The target was the ascorbate-specific PTS system EIIA component from Anaerolineaceae.

Target sequence: MRVSYETIGNYMFKKENILTKVKAGNWTEAIRIAGGLLESSGSITSKYTDAMIDAVKEMGPYMVILPHFALAHAAPSKEVLKDDFALITLEEPVLFGVPNDPVYIILALCAKDGKSHMDSLAKIAKVLMEENTIQEMIDAKTPQEILDITEKHLL

Starting nanobody, numbered sequentially along the chain: QVQLVETGGGSVQAGDSLTLSCAASERDVFIINMGWYRQVPGKEREPVAALKDFGVKANYADSVEGRFTISRDNAKNTMYLRMSSLKPEDTAVYYCAARMITSDARYRRYWGQGTQVTVSS

All structures and binding effects described here were computed and would need experimental confirmation.

## Step 1: Position 54

The first mutation was F to L at position 54, in CDR2, where the ring lay against target I65, L66, A125, L128 and M129. Predicted binding after the mutation was better than that of the starting design, and the variant became the current lead. Leucine retained target L66, L128 and M129, while binder F30 gained target I65 and binder S103 gained target M118. A smaller hydrophobic side chain may have let the neighbouring loops settle closer.

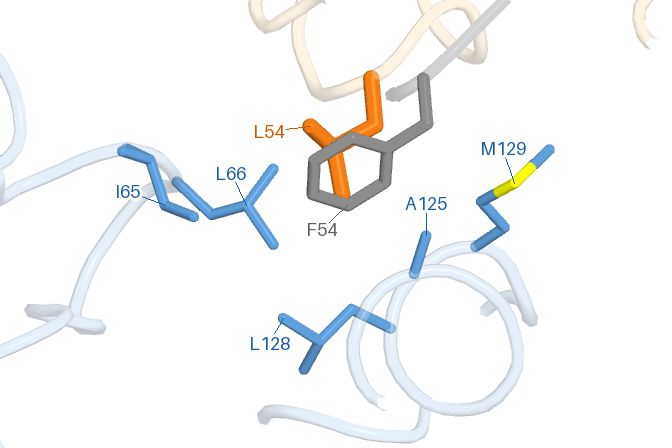
F to L at position 54 beside target I65, L66, A125, L128 and M129, with the old side chain gray, the new one orange and target residues blue. These views use one predicted model apiece and draw its polar contacts as dashes; the description keeps to bonds found in a majority of the models.

## Step 2: Position 32

In CDR1, I to R at position 32 replaced a residue touching target I65. The variant was predicted to bind far less strongly than the current lead and was discarded. It could not be placed reliably on the target, perhaps because a long, charged side chain suited this nonpolar contact poorly.

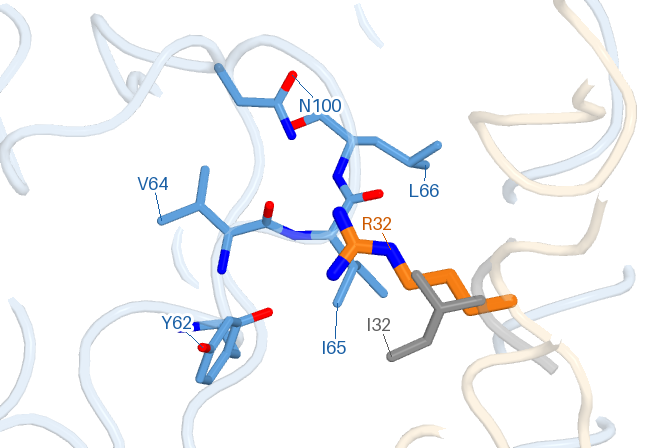
I to R at position 32, overlaid on the earlier pose, near target Y62, I65 and L66.

## Step 3: Position 107

Y to P at position 107, in CDR3, removed a tyrosine that contacted target M59, Y62 and M63 and both touched and hydrogen-bonded to target H73. With this mutation, predicted affinity decreased, so the lead stood. Proline reached only M59 and Y62, and binder S103 and A105 lost target M118 and A74, respectively. Its small ring presumably could not replace tyrosine's reach or hydrogen bond.

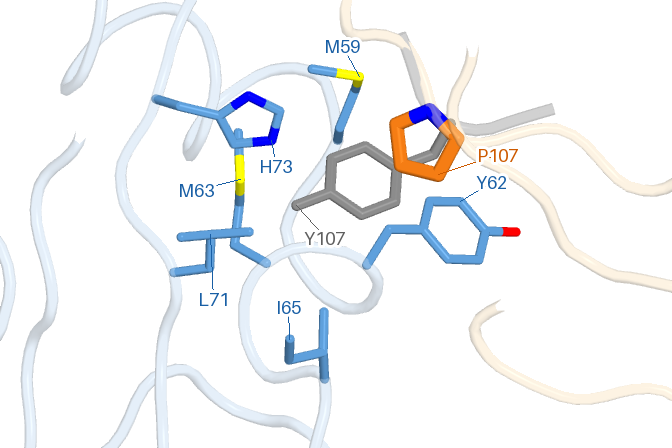
Y to P at position 107, with target M59, Y62, M63 and H73.

## Step 4: Position 53

D to N at position 53 neutralised a CDR2 residue resting against target L66. Modelled binding was about on par with that of the current lead, and the mutation was not kept. Asparagine added a contact with target P67, while binder L54 lost target L128, changes that may have offset each other.

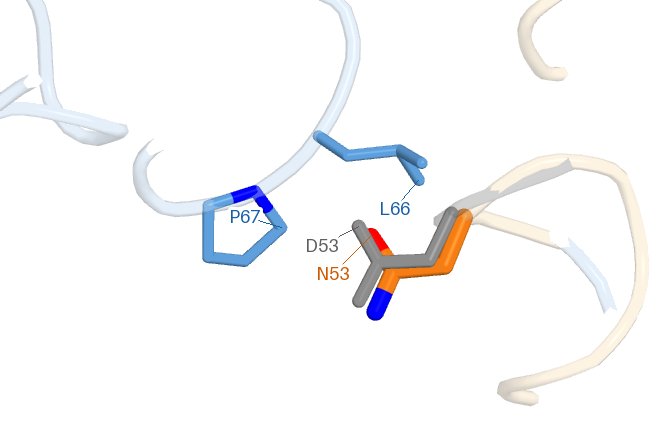
D to N at position 53, beside target L66 and P67.

## Step 5: Position 30

F to A at position 30 removed a CDR1 ring lying against target I65, L121 and A125. This variant was expected to bind much more weakly and was dropped. No dependable binding arrangement emerged, suggesting that a methyl group was too small to cover this hydrophobic patch.

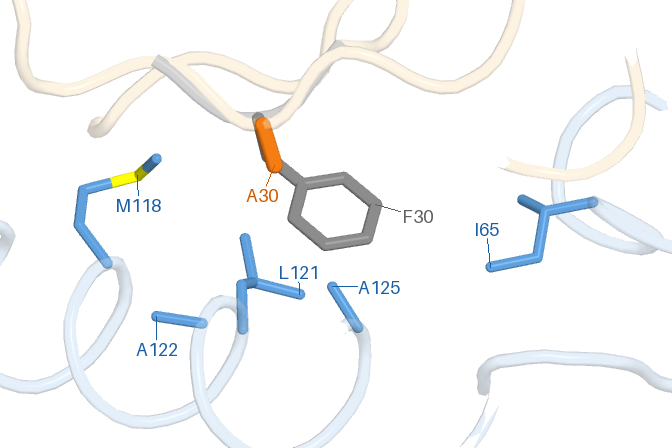
F to A at position 30, with target I65, L121 and A125.

## Step 6: Position 54

L to N at position 54 altered the binder's contact with target L66, L128 and M129. Expected affinity fell sharply, and leucine was retained. The variant's position on the target was uncertain. Asparagine resembles leucine in size, so polarity was the likely problem at a site that had accommodated both phenylalanine and leucine.

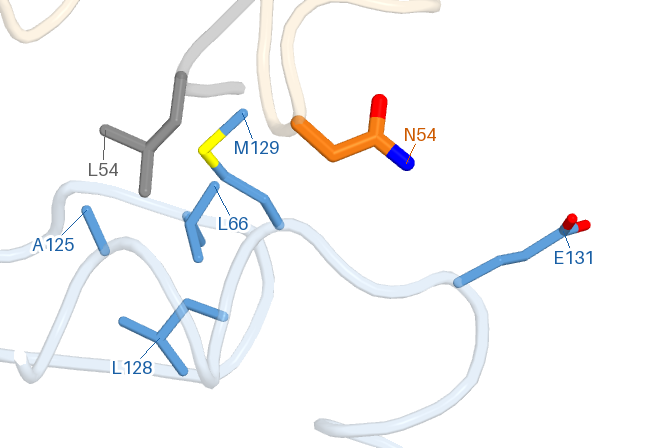
L to N at position 54, superimposed on the earlier pose, near target L66, L128 and M129.

## Step 7: Position 30

F to E at position 30 substituted an acid for the ring that met target I65, L121 and A125. Computed binding was far worse than that of the current lead, which remained in place. No convincing complex was obtained. Glutamate offered more bulk than alanine, but burying its charge against nonpolar residues was probably costly.

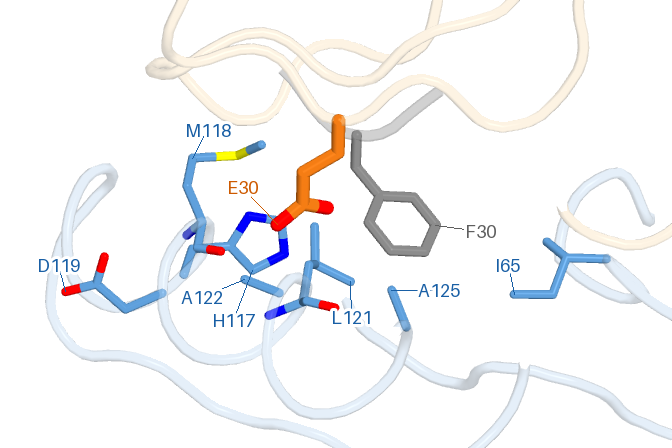
F to E at position 30, overlaid on the earlier pose, near target I65, L121 and A125.

## Step 8: Position 30

F to S at position 30 placed a small polar residue at the same contact with target I65, L121 and A125. The serine variant was predicted to bind far less strongly and was set aside. It too lacked a reliable placement. Together, the substitutions here suggested a need for both size and hydrophobicity.

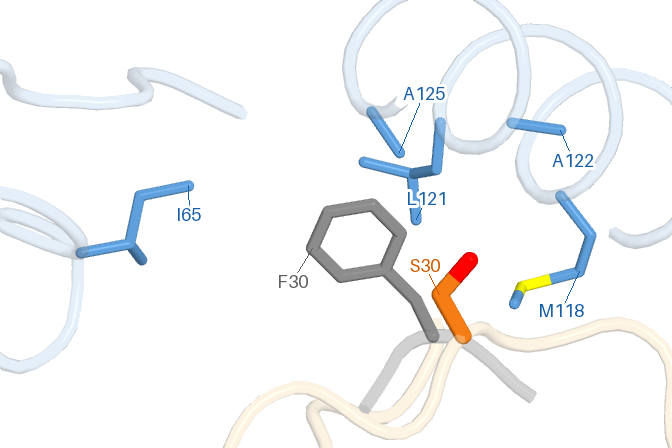
F to S at position 30, with target I65, L121 and A125.

## Step 9: Position 105

A to G at position 105 removed a CDR3 methyl group that touched target H73 and A74. Affinity was predicted to decrease, and alanine stayed. Glycine only grazed target H73 through P76 and H117, while binder F30, L54 and S103 lost target I65, L128 and M118, respectively. A more flexible loop, deprived of its methyl contact, may have loosened the wider interface.

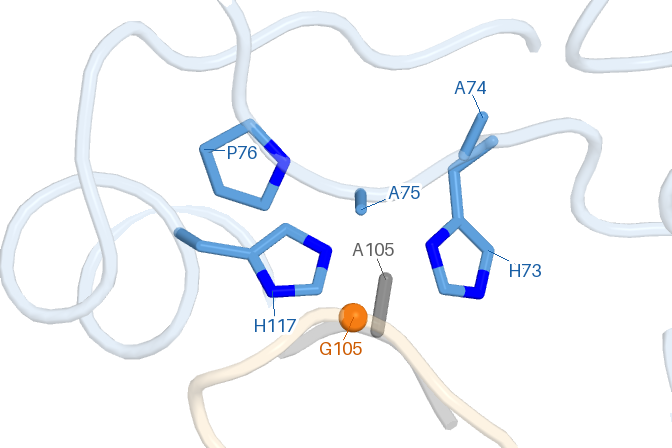
A to G at position 105, beside target H73, A74, A75, P76 and H117.

## Step 10: Position 56

V to F at position 56 enlarged a CDR2 residue that touched only target M129. Predicted binding was better than that of the current lead, which this variant replaced. The ring spread across target L66 and L128 through E131, although binder L54 lost M129. Hydrogen bonds also appeared from binder R99 to target Y62 and from the binder's S103 backbone to target H117. Phenylalanine probably covered surface beyond valine's reach.

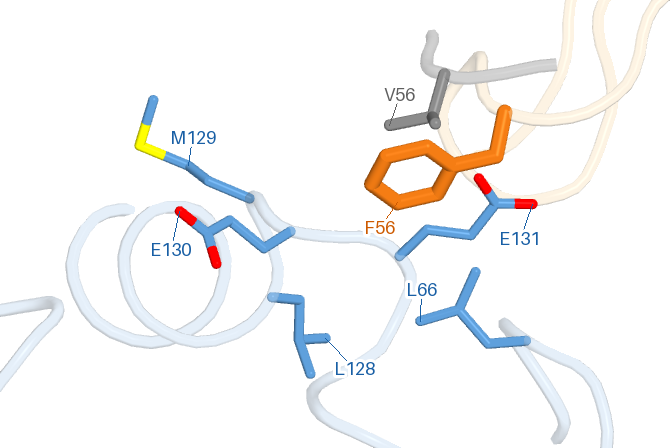
V to F at position 56, with target L66, L128, M129, E130 and E131.

## Step 11: Position 107

Y to P at position 107 was tested in the new lead, where tyrosine still met target M59, Y62 and M63 and hydrogen-bonded to H73. The variant was predicted to bind less strongly and was not adopted. Proline again reached only M59 and Y62, and binder S103 lost target M118. A new hydrogen bond from the binder's T102 backbone to target H117 apparently did not compensate.

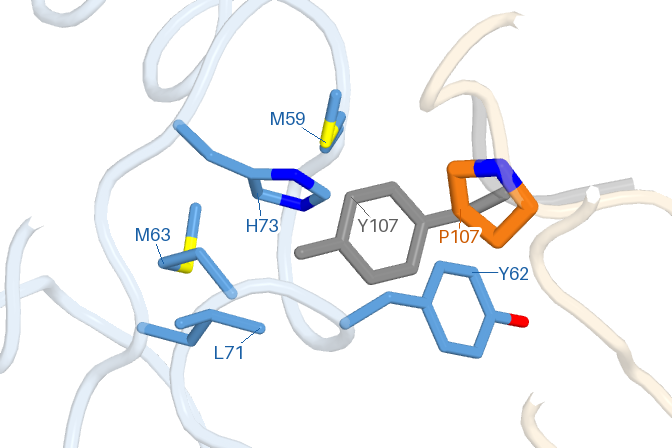
Y to P at position 107, near target M59, Y62, M63 and H73.

## Step 12: Position 56

F to Q at position 56 replaced the ring spanning target L66 and L128 through E131. Modelled affinity declined, so phenylalanine was kept. Glutamine touched target M129 and hydrogen-bonded to the backbone of L128 and M129. However, binder D28 and F30 lost target M118 and I65, respectively, and binder R99 lost its hydrogen bond to target Y62. Broad nonpolar coverage seemed to be worth more here than added hydrogen bonds.

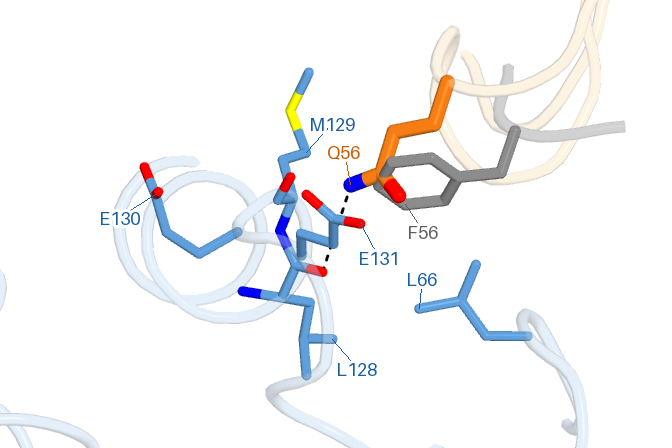
F to Q at position 56, beside target L66, L128, M129, E130 and E131.

## Step 13: Position 105

A to G at position 105 was revisited, with alanine still resting against target H73 and A74. Computed binding was far worse than that of the current lead, and the mutation was rejected. Glycine merely brushed target H73, A75, P76 and H117. Binder S103 lost its backbone hydrogen bond to target H117, while binder D28 and Y107 lost target M118 and M63, respectively. The pattern again suggested that alanine steadied CDR3.

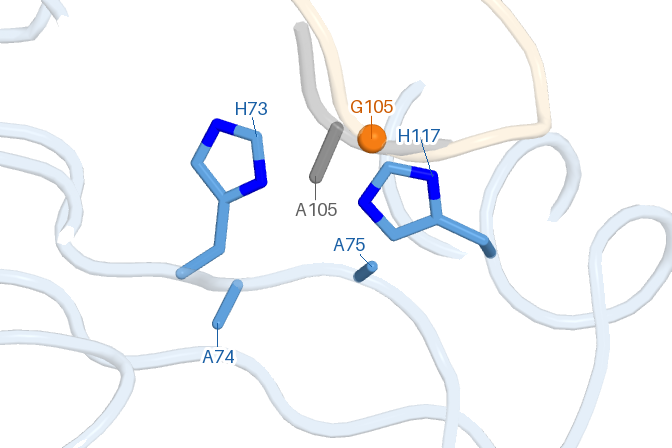
A to G at position 105, with target H73, A74, A75 and H117.

## Step 14: Position 107

Y to R at position 107 exchanged the ring contacting target M59, Y62, M63 and H73 for a flexible, charged side chain. This variant was expected to bind much more weakly, leaving the lead unchanged. Its binding geometry could not be established. Arginine likely matched the methionine-lined site poorly in shape and charge.

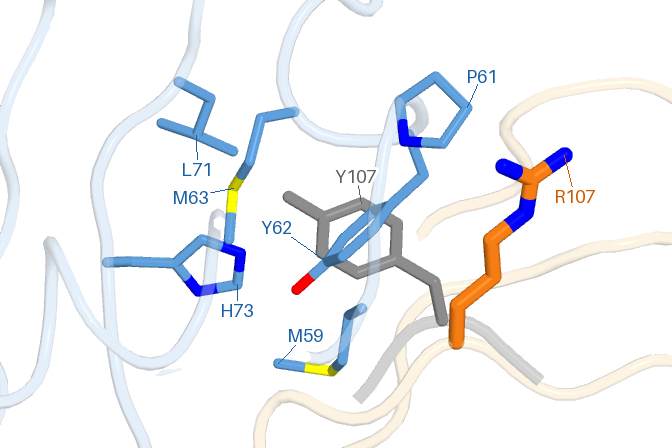
Y to R at position 107, superimposed on the earlier pose, near target M59, Y62, M63 and H73.

## Step 15: Position 53

D to N at position 53 was tested with binder F56 present and the aspartate now touching target P67. Predicted affinity increased, and the variant became the current lead. Asparagine kept P67 and hydrogen-bonded to target N100. The binder's T102 backbone also bonded to target H117, although binder D28 lost target M118. The contrast with step 4 suggested that position 56 had shifted the loop enough for the amide to find a partner.

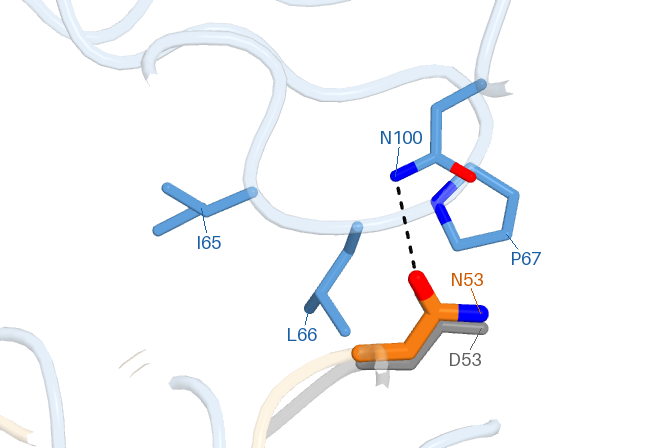
D to N at position 53, with target I65, L66, P67 and N100.

## Step 16: Position 107

Y to H at position 107 introduced a smaller, more polar ring where tyrosine met target M59, Y62, M63 and H73. Expected binding was far worse than that of the current lead, so tyrosine remained. Histidine kept M59, Y62, M63 and the hydrogen bond to H73, and added a bond to the target's Y62 backbone. Close packing with H73 disappeared, as did binder I32's contact with target Y62 and binder N53's bond to target N100. These changes did not fully explain a predicted loss larger than proline's.

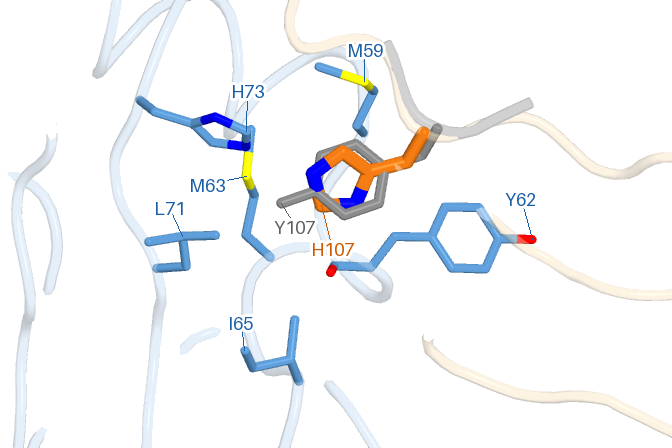
Y to H at position 107, beside target M59, Y62, M63 and H73.

## The resulting design

The best design combined F to L at position 54, V to F at position 56 and D to N at position 53. It was predicted to bind far better than the starting nanobody, with a confidently modelled interface.

Final sequence: QVQLVETGGGSVQAGDSLTLSCAASERDVFIINMGWYRQVPGKEREPVAALKNLGFKANYADSVEGRFTISRDNAKNTMYLRMSSLKPEDTAVYYCAARMITSDARYRRYWGQGTQVTVSS

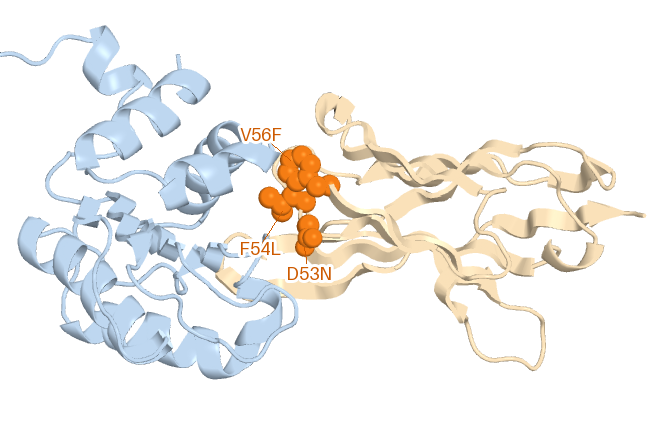
The whole final complex, with the target pale blue, the binder pale orange and side chains differing from the start as orange spheres.

The predictions favored hydrophobic coverage of the target surface formed by I65, L66, L121, A125, L128 and M129. On the binder, this meant a large nonpolar residue such as phenylalanine at position 30, leucine at 54 and an aromatic ring at 56. In CDR3, they favored tyrosine at 107, against target M59, Y62, M63 and H73, and alanine at 105. Asparagine at 53 helped only with binder F56 present. Binder R99, I101 and R106, the last forming a salt bridge with target E58, also contributed contacts but were never varied.

The predictions disfavored small or charged residues at binder position 30, arginine at 32, polar amides at 54 and 56, glycine at 105, and proline, arginine or histidine at 107. Added hydrogen bonds appeared useful only where the surrounding hydrophobic contacts were preserved.